# Design review: a minibinder against a Bathyarchaeota glutaredoxin domain-containing protein

A methionine near the end of a helix stood at the centre of this site, with binder side chains gathered around it. The target was a glutaredoxin domain-containing protein from unclassified Candidatus Bathyarchaeota, and the 91-residue minibinder laid four strands against that helix and the following loop. All structures and binding effects described here came from computational prediction, not experiment.

Target sequence: MFILTLYEVGLALKAIVYTTPTCPNCKVLERFLNELGVEYEEKNMLDLDVQTELIMMDVFTTSAPILRVGDKFLTIKELFNGGKLNVRLIKDVLGVEGSG

Starting binder sequence: SPNDYRLIFERALTIRRDGRRYTVDVFFARESDGKLWIALMVRDLDRGKQKGSKKPAHRFERLRKRNPSEEEFREVADELAEEAVRELAAQ

Each variant carried one binder replacement and was compared with the template, the best design at that point.

## 1. Lys54→Arg

Binder Lys54, on strand 4, lay against target Ile55, Met56 and Phe60, hydrogen-bonded to the Met56 backbone and formed a salt bridge with Asp58. Incorporating arginine was predicted to reduce affinity sharply. No reliable binding arrangement emerged, suggesting that positive charge alone was insufficient and lysine's shape mattered.

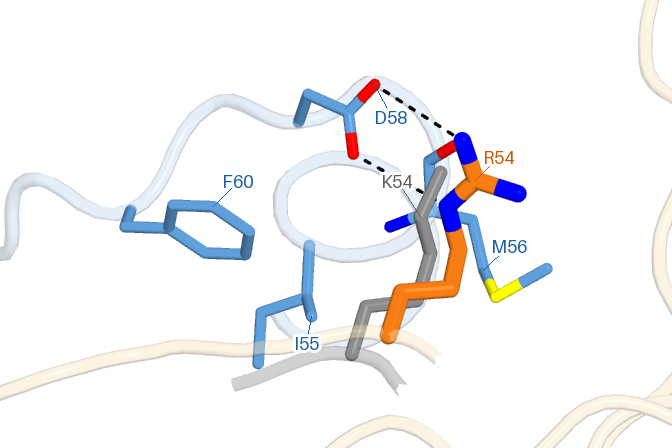
Lys54→Arg, with the old side chain gray, the new one orange, and target Ile55, Met56, Asp58 and Phe60 blue. These views use one predicted model apiece and draw its polar contacts as dashes; some don't hold up in repeat predictions, and the text doesn't count them.

## 2. Arg62→Lys

Binder Arg62 sat in a loop without lasting target contact. Lysine was likely a wash. It made no consistent contact either, and the template stood.

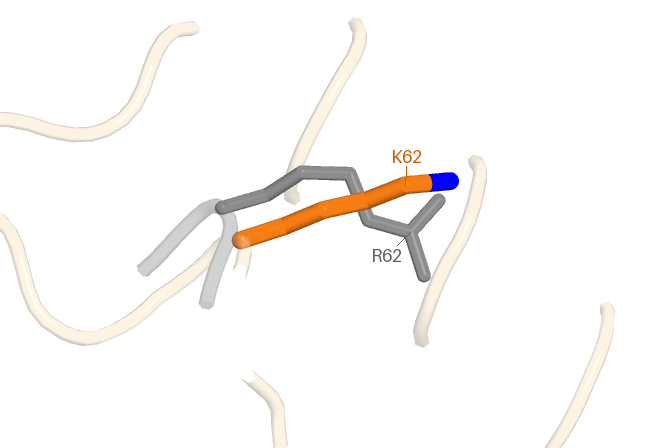
Arg62→Lys, with no target residue near enough to draw.

## 3. Lys54→Trp

Tryptophan replaced the binder lysine that paired with target Asp58 and touched Ile55, Met56 and Phe60. This produced far looser predicted binding than the template. The binder could not be placed with confidence, plausibly because a bulky, neutral ring sacrificed both fit and charge pairing.

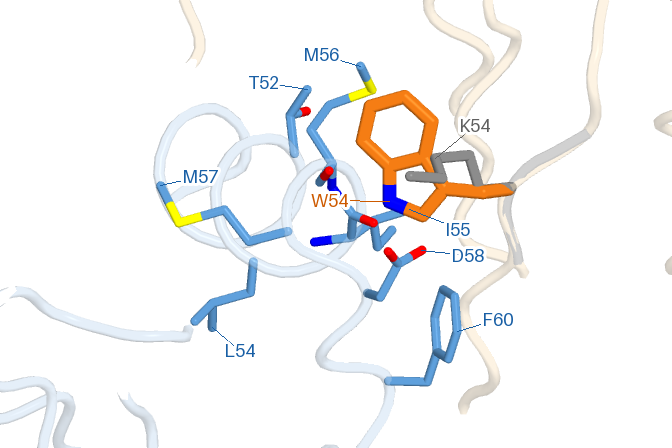
Lys54→Trp laid onto the template's pose, with target residues including Ile55, Met56, Asp58 and Phe60.

## 4. Arg43→Leu

Binder Arg43, on strand 3, hydrogen-bonded to target Gln51. The leucine mutant was expected to bind far less avidly than the template. No dependable complex was obtained. Leucine's side chain cannot donate a hydrogen bond, which may have contributed.

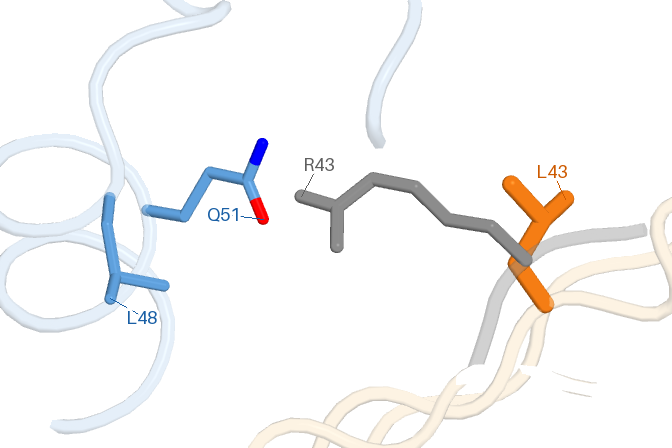
Arg43→Leu beside target Leu48 and Gln51.

## 5. Gly52→Leu

Binder Gly52, on strand 4, only grazed target Ile55 and Phe60. Leucine was predicted to favor complex formation strongly, and this variant became the template.

Leu52 nestled against target Ile55, Phe60 and Thr62, while target Thr52 lost contact with binder Phe27 and gained it with Met41. The new side chain probably covered nonpolar surface where the target's helix met its loop. Replacing a flexible glycine may also have steadied the strand.

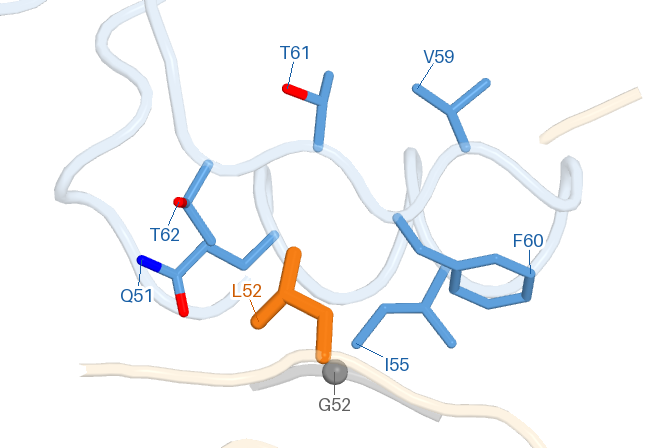
Gly52→Leu among target Gln51, Ile55, Val59, Phe60, Thr61 and Thr62.

## 6. Asp25→Tyr

Binder Asp25, on strand 2, rested against target Leu48. Incorporating tyrosine left predicted affinity about the same. The larger ring found no partner beyond Leu48, and aspartate stayed.

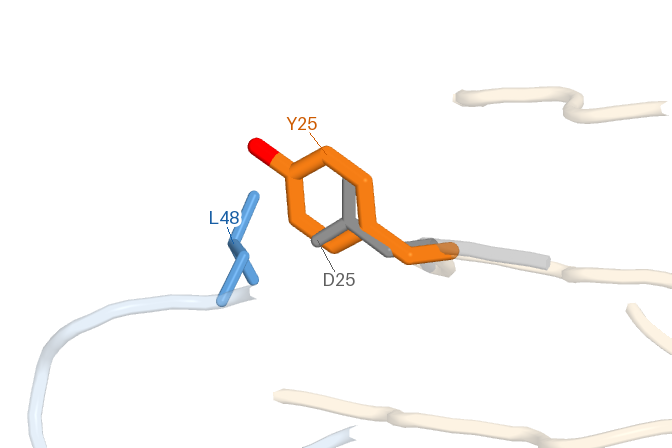
Asp25→Tyr beside target Leu48.

## 7. Phe27→Arg

In the template, binder Phe27 on strand 2 touched target Leu48. Arginine was a predicted improvement and was carried forward alongside Leu52.

Arg27 lay against target Leu48 and Thr52, hydrogen-bonded to Thr52 and formed a salt bridge with Asp49. Its hydrocarbon stem and charged tip apparently suited this mixed surface. Elsewhere, binder Met41 traded target Thr52 for Leu48, and binder Lys54 lost its hydrogen bond to the target backbone.

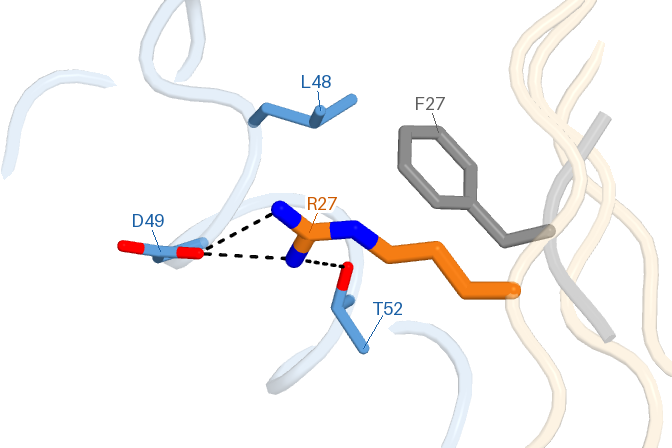
Phe27→Arg with target Leu48, Asp49 and Thr52.

## 8. Ser53→Thr

Binder Ser53, on strand 4, scarcely reached target Ile55 and Phe60. Threonine produced roughly equivalent modelled binding and was not kept. Contact remained marginal, so its extra methyl group presumably buried little.

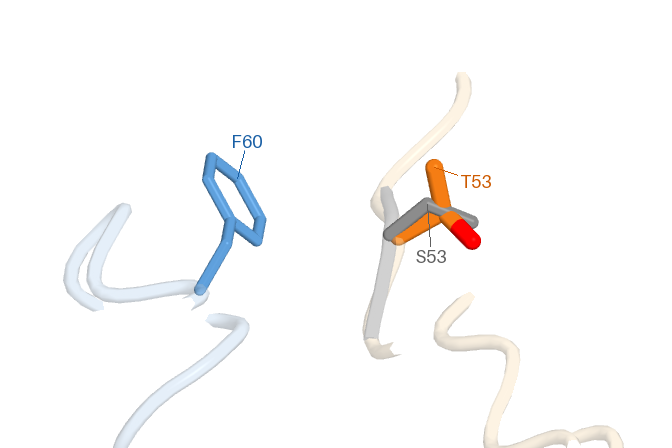
Ser53→Thr near target Phe60.

## 9. Gln50→Glu

Binder Gln50, on strand 4, leaned on target Thr62. The glutamate mutant was expected to bind much as the template did. The contact persisted, suggesting that it was insensitive to the added charge. Glutamine was retained.

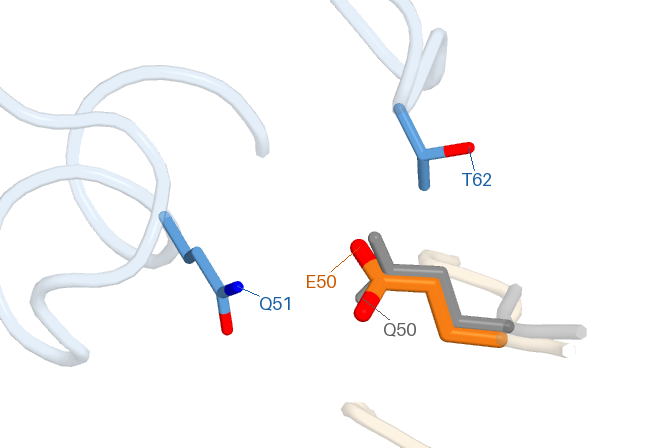
Gln50→Glu with target Gln51 and Thr62.

## 10. Met41→Lys

Binder Met41, on strand 3, contacted target Leu48, Gln51 and Ile55. Lysine was computed to disfavor complex formation heavily. The binder adopted a different pose, with Lys41 against target Met56 instead. Burying a charge beside the target's leucine and isoleucine was probably too costly.

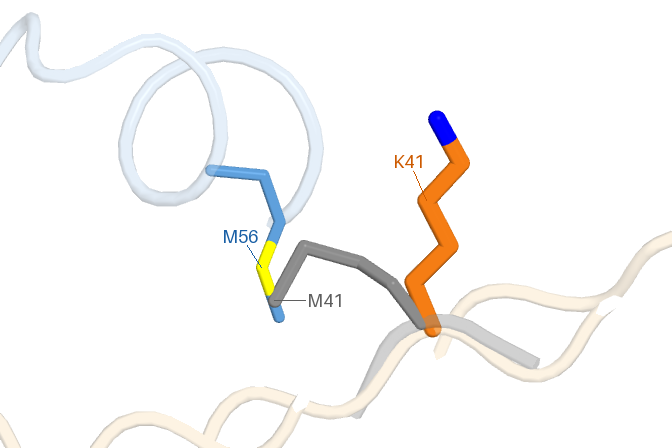
Met41→Lys near target Met56, with the old binder laid onto the new pose.

## 11. Met41→Phe

Phenylalanine replaced the same binder methionine, which spanned target Leu48, Gln51 and Ile55. Incorporating it reduced predicted affinity, and methionine stayed. Phe41 kept only the Gln51 contact, although binder Lys54 regained its hydrogen bond to the target Met56 backbone. A rigid ring seemingly followed the helix less well than a flexible chain.

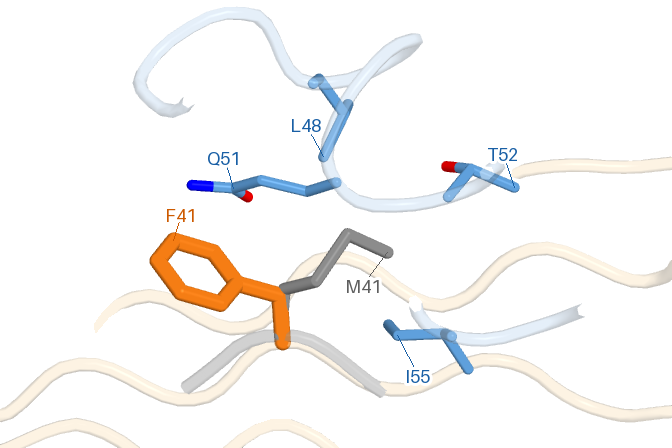
Met41→Phe with target Leu48, Gln51, Thr52 and Ile55.

## 12. Leu52→Val

Binder Leu52 now touched target Gln51, Ile55, Phe60 and Thr62. Valine was likely neither a gain nor a setback, leaving the template unchanged. Val52 lost Gln51 but kept the others, which apparently sufficed. Target Gln51 also lost contact with binder Met41 and gained a hydrogen bond with binder Gln50.

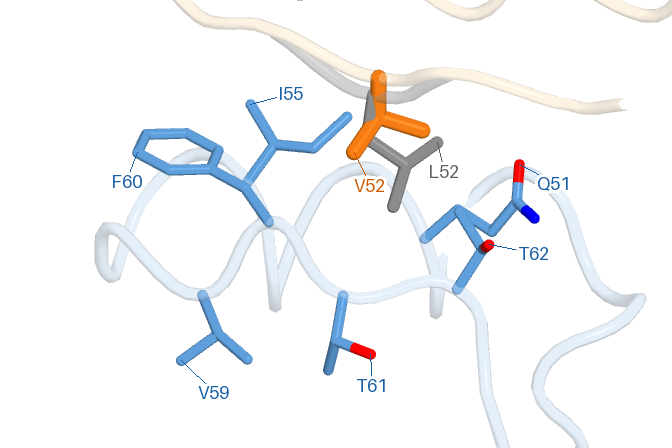
Leu52→Val with target residues including Gln51, Ile55, Phe60 and Thr62.

## 13. Tyr5→Phe

Binder Tyr5, on strand 1, covered target Thr52 and Met56. Phenylalanine produced comparable predicted binding and was not adopted. It preserved those contacts and added target Glu53, suggesting that the hydroxyl was dispensable.

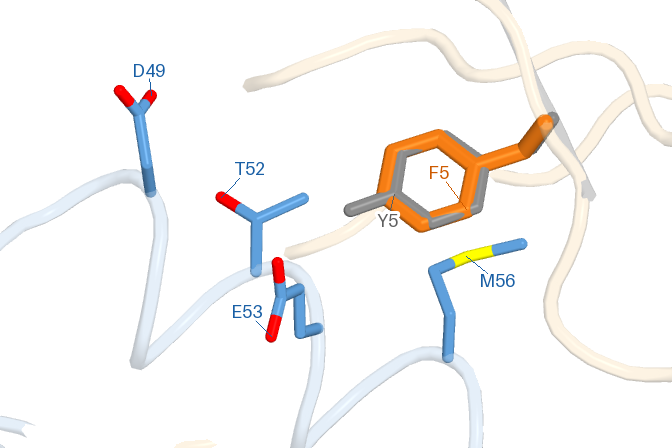
Tyr5→Phe with target Asp49, Thr52, Glu53 and Met56.

## 14. Leu52→Tyr

Tyrosine replaced the binder leucine facing target Gln51, Ile55, Phe60 and Thr62. The mutant was expected to bind about as avidly as the template, so leucine remained. Tyr52 kept those partners and reached target Thr61. Binder Lys54 recovered its backbone hydrogen bond, while binder Met41 lost target Gln51. Extra reach seemingly added little once this patch was covered.

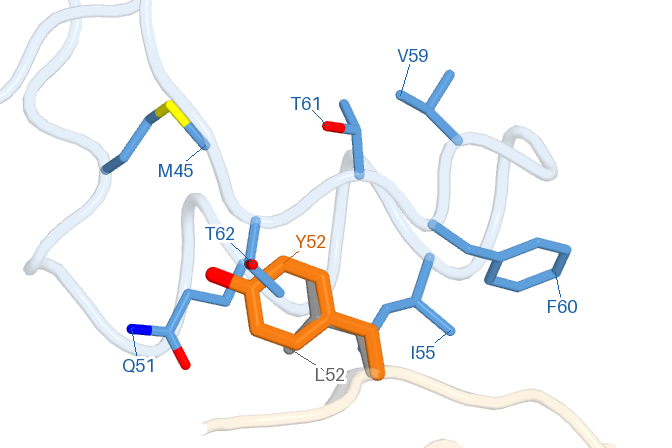
Leu52→Tyr with target residues including Gln51, Ile55, Phe60, Thr61 and Thr62.

## 15. Leu52→Met

Methionine took the place of binder Leu52, against target Gln51, Ile55, Phe60 and Thr62. It left predicted complex formation essentially unaffected and was not carried forward. Met52 had the same partners, although binder Met41 lost target Gln51. The patch appeared tolerant of different hydrophobic shapes.

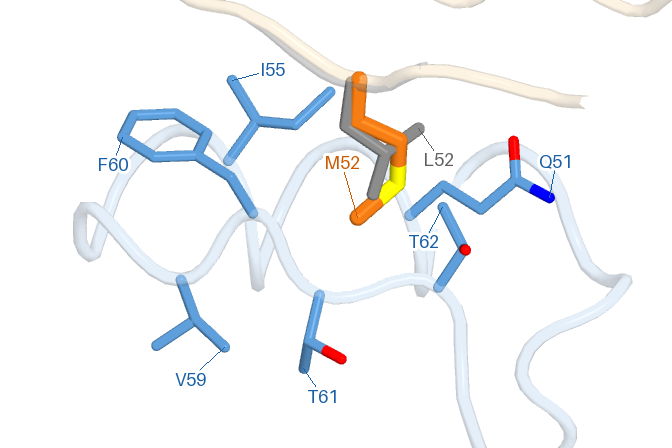
Leu52→Met with target residues including Gln51, Ile55, Phe60 and Thr62.

## 16. Leu40→Glu

Binder Leu40, on strand 3, only brushed target Ile55. Incorporating glutamate was not expected to alter affinity appreciably, and leucine stayed. Glu40 was equally peripheral. Because side chains alternate along a strand, it probably pointed away from the binding face occupied by its neighbour Met41.

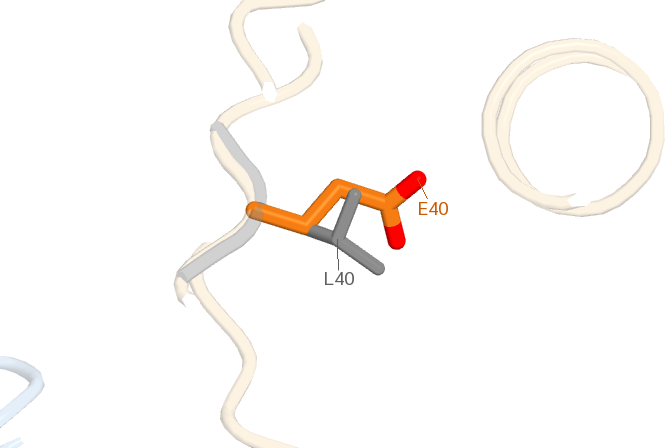
Leu40→Glu, with no target residue close enough to show.

## The best design and what the target wanted

The best design carried Gly52→Leu + Phe27→Arg. It was predicted to bind far better than the starting design, with a confidently modelled interface.

Final binder sequence: SPNDYRLIFERALTIRRDGRRYTVDVRFARESDGKLWIALMVRDLDRGKQKLSKKPAHRFERLRKRNPSEEEFREVADELAEEAVRELAAQ

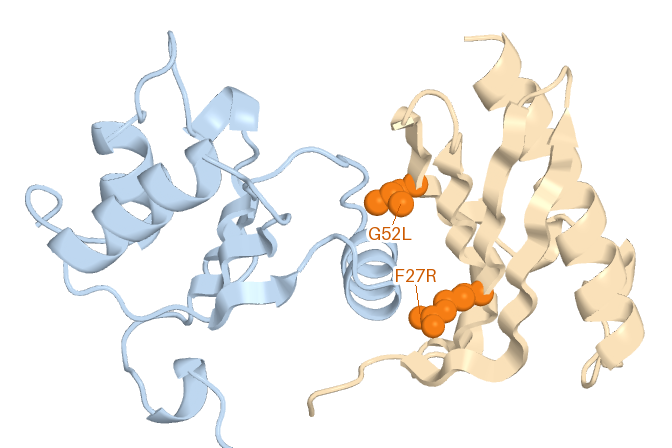
The final complex, with the target pale blue, the binder pale orange, and the side chains from Gly52→Leu + Phe27→Arg as orange spheres.

The predictions favored nonpolar cover around target Ile55 and Phe60. At binder position 52, leucine, valine, methionine and tyrosine served similarly, whereas glycine fared much worse. Position 41 preferred flexible, uncharged methionine. Binder Ala39 also met target Ile55, while binder Tyr5, Ala29, Glu31 and Trp37 surrounded target Met56. Of these, only Tyr5 was varied, and phenylalanine did about as well.

Around that core, the predictions favored specific positive side chains on the binder: Lys54 opposite target Asp58, and Arg27 opposite target Asp49 and Thr52. Binder Arg43 mattered in the starting design, although it had no steady target contact in the final one. The replacements tried at binder positions 25, 40, 50, 53 and 62 made little difference. Those the predictions advised against were arginine or tryptophan at 54, leucine at 43, and lysine or phenylalanine at 41.